Researcher: The binder covers a helix and the strands beside it on a thioredoxin domain-containing protein from the Parcubacteria group.

The target sequence is: MTIMKIIKFTALWCADCIVMRKTWVEISETFPQLEIEEYDFDEHEDVLKNYDVKKVPLTIFLDAEGNEVLRLEGMQNKKDLMEIIEQNLK

The starting nanobody is: QVQLVESGGGLVQAGGSLRLSCAASRSNAVILVMGWYRQAPGKQRELVADINLFGITNYADSVKGRFTIARDNAKNTAYLQMNSLKPEDTAVYYCNAAYVSGGRGELWGQGTQVTVSS

Folding the sequences together gives this model.
Amino acid sequence: MTIMKIIKFTALWCADCIVMRKTWVEISETFPQLEIEEYDFDEHEDVLKNYDVKKVPLTIFLDAEGNEVLRLEGMQNKKDLMEIIEQNLK
Amino acid sequence: QVQLVESGGGLVQAGGSLRLSCAASRSNAVILVMGWYRQAPGKQRELVADINLFGITNYADSVKGRFTIARDNAKNTAYLQMNSLKPEDTAVYYCNAAYVSGGRGELWGQGTQVTVSS
Repeated sequence: MTIMKIIKFTALWCADCIVMRKTWVEISETFPQLEIEEYDFDEHEDVLKNYDVKKVPLTIFLDAEGNEVLRLEGMQNKKDLMEIIEQNLK
Repeated sequence: QVQLVESGGGLVQAGGSLRLSCAASRSNAVILVMGWYRQAPGKQRELVADINLFGITNYADSVKGRFTIARDNAKNTAYLQMNSLKPEDTAVYYCNAAYVSGGRGELWGQGTQVTVSS
């Protein structure tokens, strides 16, 4: 079974990122062992360059080896995100 | 809307190999699971193999060890490698995809004939 990691990129000026805060709280509570890293778009030049981050919000799913499996740009539906996460846990 | 583009079927002698491809083309959907079902004349459609977004696979018992499913997430494409083909593998093979895009959906391909001769 592949162990997944989520990396998300946000910014304080990003309205969609702010709207999604409740969604990410609910995801974290639903999947408490899920590893989620967050990086601010304005503060992490090396990480942004490594993942070729151009816009926020951005959500990247990695496998256990750190390979990018999925990249989701922009606003995301909570139920869709949970369906995606559940694919790894089956 | 999601569309599935299938390719790779045909006629092959027993013991031979074929590779099926199925590409999903929808930019705002996340394809959760892709796979193949097959239907021979007079039989019910049966699952052959599927693979989810993270590489977890399922195979019908009748194809284990002979068929391998793989997925290229960057291209939203699945591949079914069919080795050691037998006449009983003759069927129409249908690509199937389950996806999310503001809710869950499912699509079927048009079908690809695979014929294995003795």

What does that surface offer?

Modeller: Numbering each chain sequentially, with no antibody scheme, the target's helix presents D80, E83, I84, Q87 and N88, next to nonpolar M4, F61, V69 and L70. The binder's V30 and L32 in CDR1 rest on I84, F54 in CDR2 lies among the nonpolar residues, and CDR3 meets acidic D80 and E83. All structures and binding effects here are computational predictions, not measurements.

Researcher: The starting design is our first reference. With L53N and R104Q, does it bind more tightly or more loosely?

Modeller: Far more loosely, by prediction, with no reliable placement on the target. The binder's L53 only grazes the target's V69, L70 and I84, while its R104 forms a salt bridge with E83. Glutamine lacks that charge and asparagine is more polar than leucine, so either could be responsible.

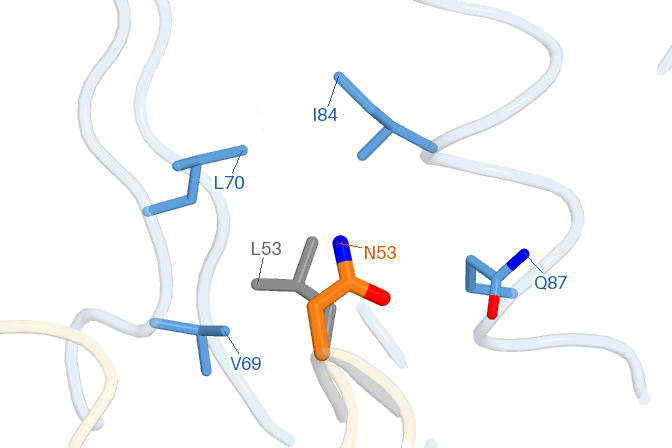
L53N overlaid on the reference pose near V69, L70, I84 and Q87, with the old side chain gray, the new one orange and target residues blue. Here and below, any dashes link polar atoms that lie close in one sampled model; the description keeps to bonds found in a majority of the models.

Researcher: Do F54D and G102K improve the fit?

Modeller: No, predicted binding worsens greatly and the pose becomes uncertain. Aspartate puts a charge where the binder's F54 ring contacts the target's M4, F61, V69 and I84, which is probably costly. Lysine might also disturb the backbone hydrogen bond from the binder's G102 to D80.

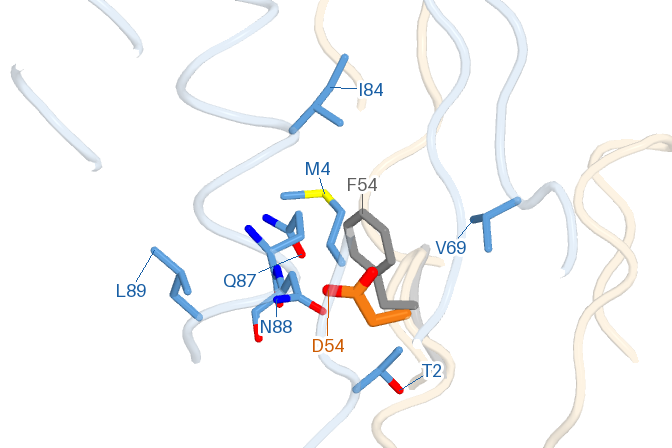
F54D overlaid on the reference pose near the target's M4, V69, I84 and N88.

Researcher: What is the impact of L32T, F54L and G102V?

Modeller: Computed binding strength falls steeply, and no dependable pose emerges. Threonine offers less surface than L32 to the target's I84 and Q87, leucine lacks the flat face of F54, and valine restricts the backbone at position 102. Their effects can't be separated.

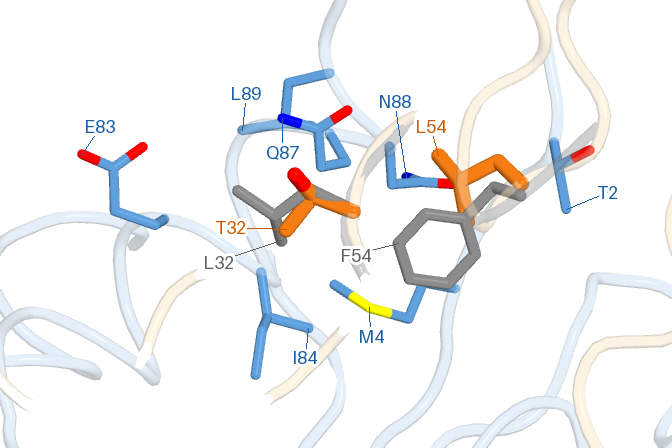
F54L and L32T overlaid on the reference pose near the target's M4, I84 and Q87.

Researcher: What happens when the binder carries V100D and G102S?

Modeller: Binding is expected to deteriorate badly, with no convincing pose. The binder's V100 sits against the target's D80, E83 and I84, so aspartate may be repelled by the two acids. Serine, though small, could also alter the loop at G102.

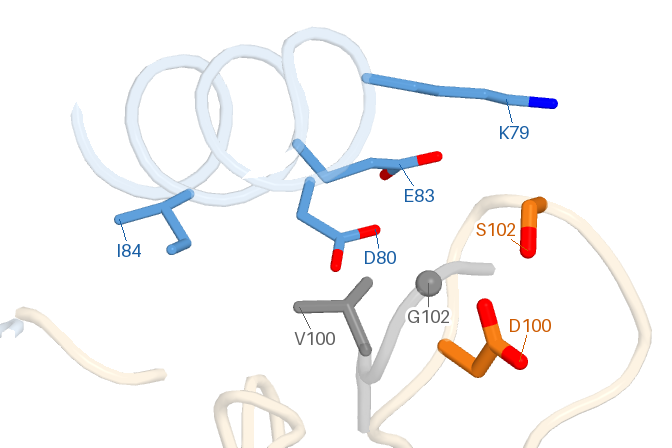
V100D and G102S overlaid on the reference pose near the target's D80, E83 and I84.

Researcher: What do you predict for V33T with F54W?

Modeller: Stronger predicted engagement, making this the new reference. In CDR1, V33 hardly reaches the target's Q87, whereas threonine hydrogen-bonds to it. W54 keeps most of phenylalanine's contacts, adds D63, and trades a backbone hydrogen bond with T2 for a bond to the backbone of I84, plausibly through its ring NH. The binder's L53 also settles against I84 as V100 leaves it. Either mutation may account for the gain.

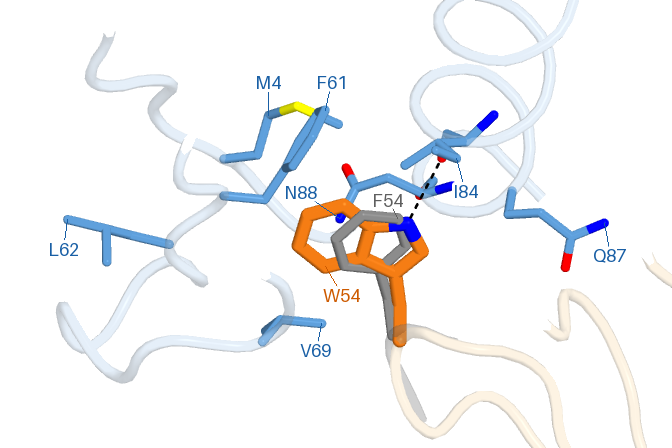
F54W with the target's M4, F61, V69, I84, Q87 and N88.

Researcher: Could V30L and G102D boost binding?

Modeller: No, the prediction is for much weaker binding, without a credible pose. Leucine branches differently from the binder's V30 and may fit poorly against the target's L70 and I84. Aspartate at position 102 would bring a like charge close to D80.

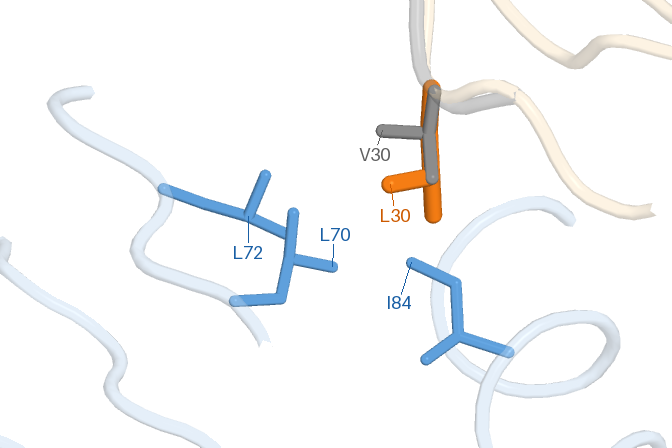
V30L overlaid on the reference pose near the target's L70, L72 and I84.

Researcher: Is binding tighter or looser with L53S and G103K?

Modeller: Much looser in the model, which can't place the binder reliably. Serine probably gives up the nonpolar contact of L53 with the target's V69 and I84. Lysine might seem suited to D80, but it replaces a glycine whose backbone bonds to that residue.

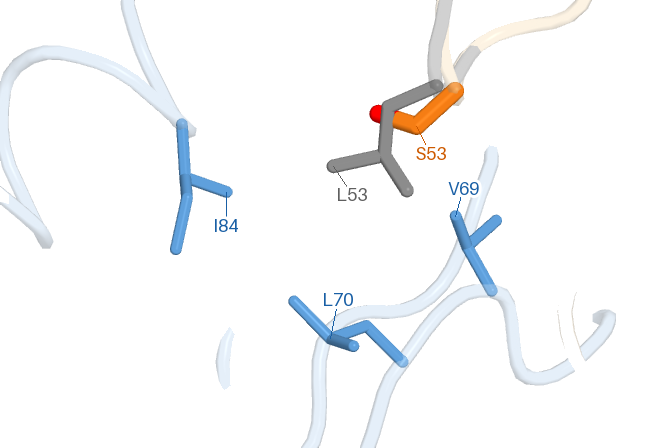
L53S overlaid on the reference pose near the target's V69, L70 and I84.

Researcher: Do V30I and N52K improve complementarity?

Modeller: Yes, predicted binding improves, and both join the reference. I30 keeps valine's branching and its contact with the target's I84, but reaches L72 in place of L70. In CDR2, K52 lies against Q87 without asparagine's hydrogen bonds. Meanwhile the binder's L32 and L53 gain backbone hydrogen bonds with Q87, and W54 packs against I84. These gains seem to outweigh the losses, which include L32's packing against E83 and Q87 and G103's bond to D80.

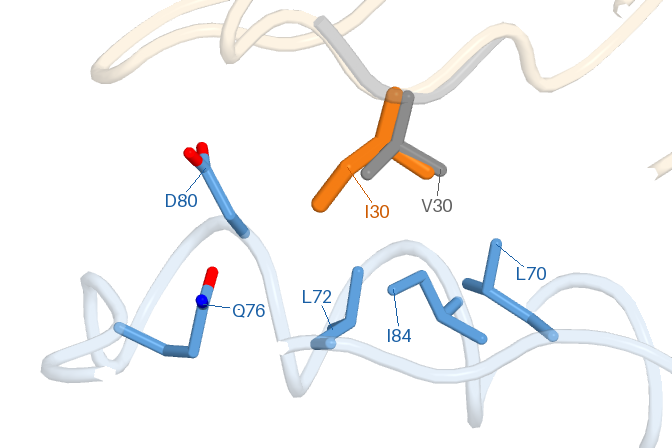
V30I with the target's L70, L72, D80 and I84.

Researcher: How do L53V and G102Y affect binding strength?

Modeller: Predicted strength drops sharply, with no trustworthy pose. The binder's L53 now touches the target's V69, L70 and I84, and shorter valine may not span them. Tyrosine could equally disrupt the close approach of G102 to D80.

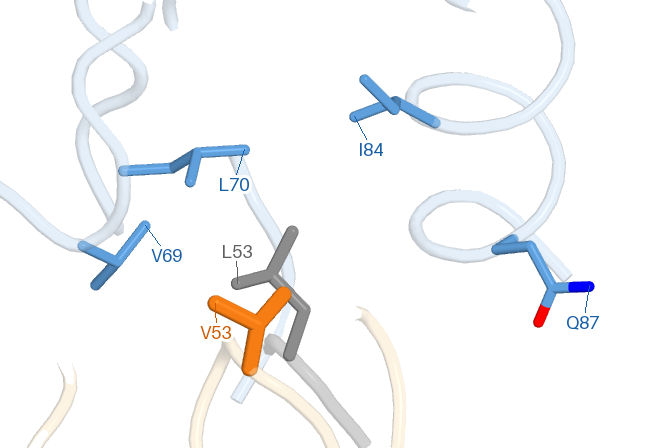
L53V with the target's V69, L70, I84 and Q87.

Researcher: What happens with L53R and G102E?

Modeller: Modelled binding deteriorates severely, and the pose is unresolved. Arginine brings a charge to the nonpolar patch under the binder's L53, and glutamate puts an acid near the target's D80. Both are plausible mismatches.

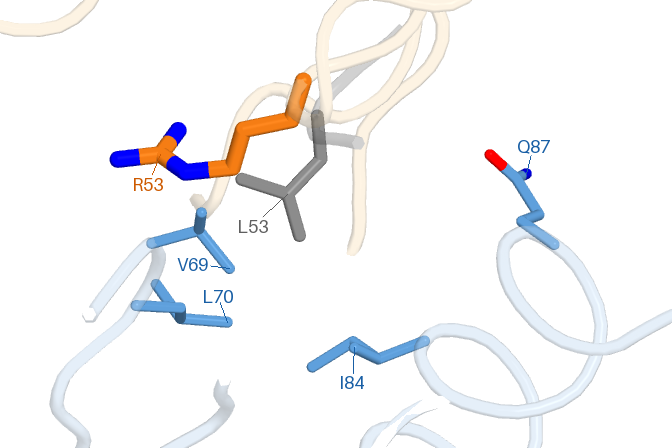
L53R with the target's V69, L70, I84 and Q87.

Researcher: What would G102Y and R104M do to engagement?

Modeller: They are predicted to weaken it greatly, leaving no clear pose. Methionine has much of the reach of the binder's R104 but can't form its salt bridge with the target's E83. Tyrosine again replaces G102, so the lost charge may not be the cause.

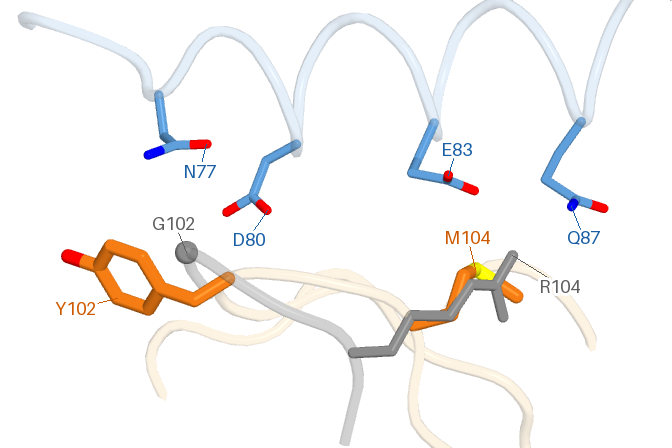
G102Y and R104M with the target's N77, D80, E83 and Q87.

Researcher: Could L32F and L53E strengthen binding?

Modeller: No, computed binding is far weaker and the binder has no settled position. Both leucines touch the target's I84 and bond to Q87 through their backbones. A rigid ring at 32 may crowd that arrangement, while glutamate at 53 would meet nonpolar neighbours.

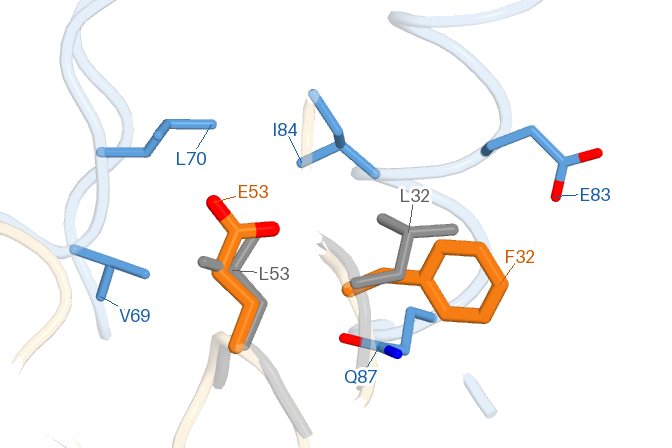
L53E and L32F overlaid on the reference pose near the target's V69, L70, I84 and Q87.

Researcher: Does the variant with W54Y and R104F bind more tightly or more loosely?

Modeller: Far more loosely, according to the prediction, though it retains a pose. Y54 bonds to the backbone of the target's L62 instead of I84, and loses tryptophan's contacts with F61, I84 and Q87. F104 only brushes E83, with no salt bridge. The binder's L32, T33 and K52 also lose interactions with Q87. New contacts from its I30 to L70, V100 to I84 and G103 to D80 apparently don't compensate.

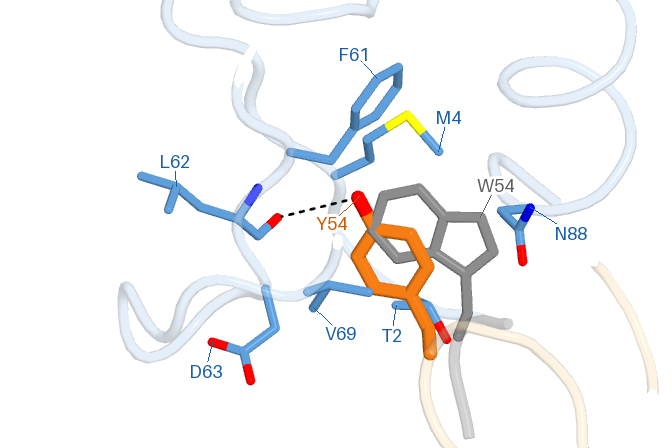
W54Y with the target's M4, F61, L62, D63, V69 and N88.

Researcher: Do N58D, A98K and V100T give a better fit?

Modeller: Yes, modelled binding improves, and all three enter the reference. T100 keeps valine's shape and its packing against the target's D80 and E83, and adds a hydrogen bond to D80. The binder's I30 gains contact with D80, and L32 with E83. Positions 58 in CDR2 and 98 in CDR3 have no lasting target contact before or after, so contacts don't explain their part. Threonine offers the most direct explanation, but it isn't tested alone.

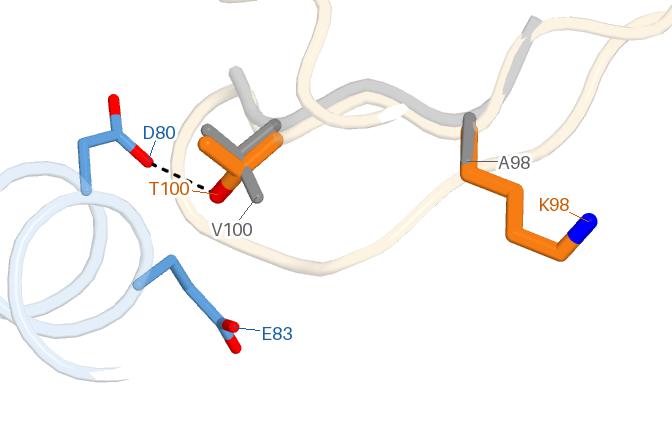
V100T and A98K with the target's D80 and E83.

Researcher: What is the effect of T33G, K52R and W54F?

Modeller: A large decrease in predicted binding strength. Glycine removes T33's hydrogen bond to the target's Q87. F54 still covers M4, F61 and V69 but loses I84 and Q87. R52 bonds to the Q87 backbone, yet the binder's L32 and L53 lose their bonds to Q87, and L53 leaves I84. A weaker hold on the helix is the likely cause.

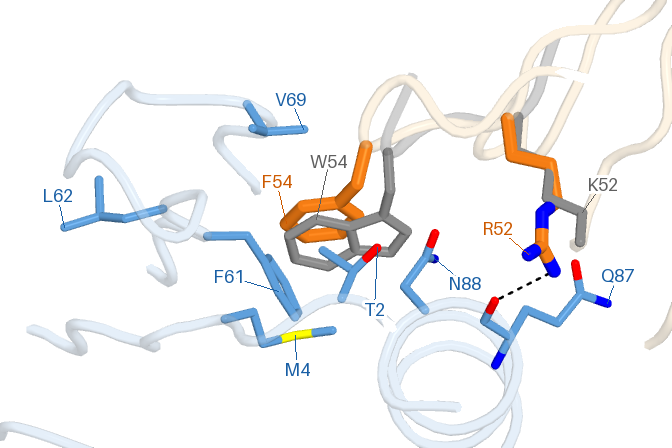
W54F and K52R with the target's M4, F61, V69, Q87 and N88.

Researcher: What happens to binding with G102Y and G103N?

Modeller: It is expected to fall a long way, and no firm pose is found. The binder's G102 bonds to the target's D80, while G103 only skims K79 and D80. Replacing both glycines may prevent the loop from bending as it does in the reference.

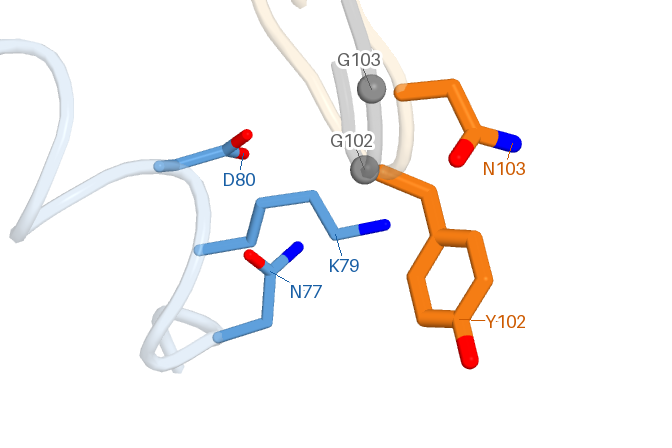
G102Y and G103N overlaid on the reference pose near the target's N77, K79 and D80.

Researcher: What do you expect from L32G, T33S and L53T?

Modeller: Much weaker predicted engagement, with an uncertain pose. Glycine removes the side chain lying on the target's E83 and I84, and threonine offers less nonpolar surface to V69, L70 and I84. Serine keeps a hydroxyl that could reach Q87, so I suspect the lost leucines more.

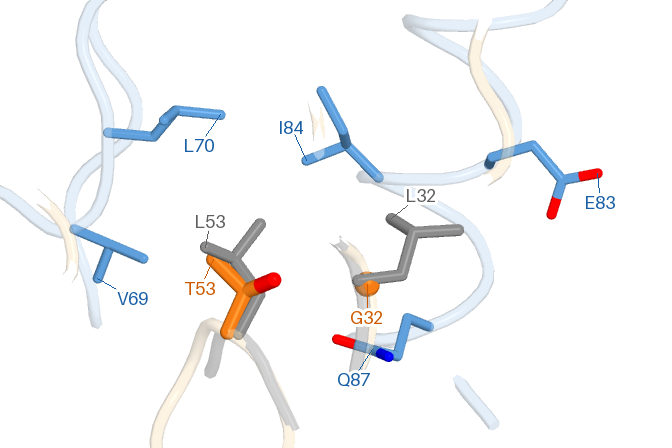
L53T and L32G overlaid on the reference pose near the target's V69, L70, E83 and I84.

Researcher: Could I30W and W54Y boost binding?

Modeller: No, binding is predicted to drop heavily, with no reliable pose. Tryptophan may be too bulky where the binder's I30 meets the target's L72, D80 and I84. Tyrosine lacks the ring NH that probably links W54 to the I84 backbone.

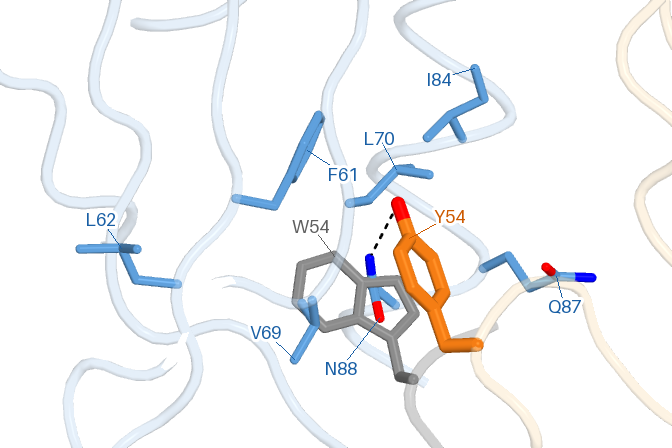
W54Y overlaid on the reference pose near the target's F61, V69, I84 and Q87.

Researcher: Which design is best overall?

Modeller: The one from round 14, carrying V30I, V33T, N52K, F54W, N58D, A98K and V100T. It is predicted to bind far better than the start, with a confidently modelled interface.

Its sequence is: QVQLVESGGGLVQAGGSLRLSCAASRSNAIILTMGWYRQAPGKQRELVADIKLWGITDYADSVKGRFTIARDNAKNTAYLQMNSLKPEDTAVYYCNAKYTSGGRGELWGQGTQVTVSS

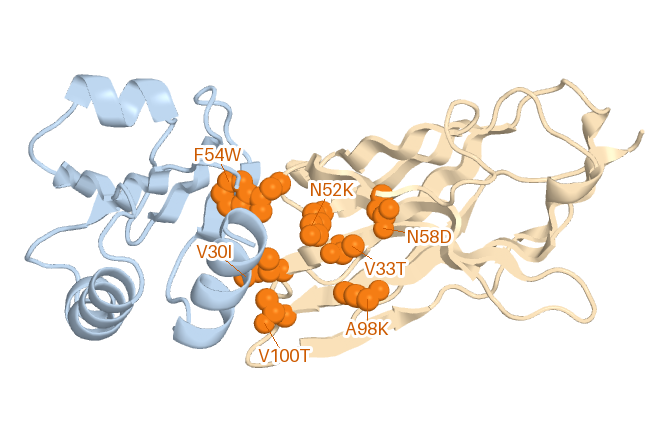
The final complex, with the target pale blue, the binder pale orange and side chains that differ from the start as orange spheres.

Researcher: What does this target want from a binder?

Modeller: The predictions favor nonpolar side chains around the target's I84 and neighbouring strands: I30, L32 and L53 on the binder, with W54 spanning M4, F61 and V69 and bonding to the I84 backbone. They favor hydrogen bonds to the target's Q87 from the binder's T33 and the backbones of L32 and L53, with K52 alongside. The framework's N73 keeps its bond to the backbone of the target's V69. At the acidic end of the helix, they favor a small hydroxyl-bearing residue at binder position 100 and glycine at 102 for D80, and arginine at 104 for E83.

They argue against acids facing D80 and E83, polar or shorter residues at 53, and smaller side chains than tryptophan at 54. Every variant replacing the binder's L32, L53, G102, G103 or R104 fares far worse in prediction, but mutations always come in combination, so each individual preference remains an inference.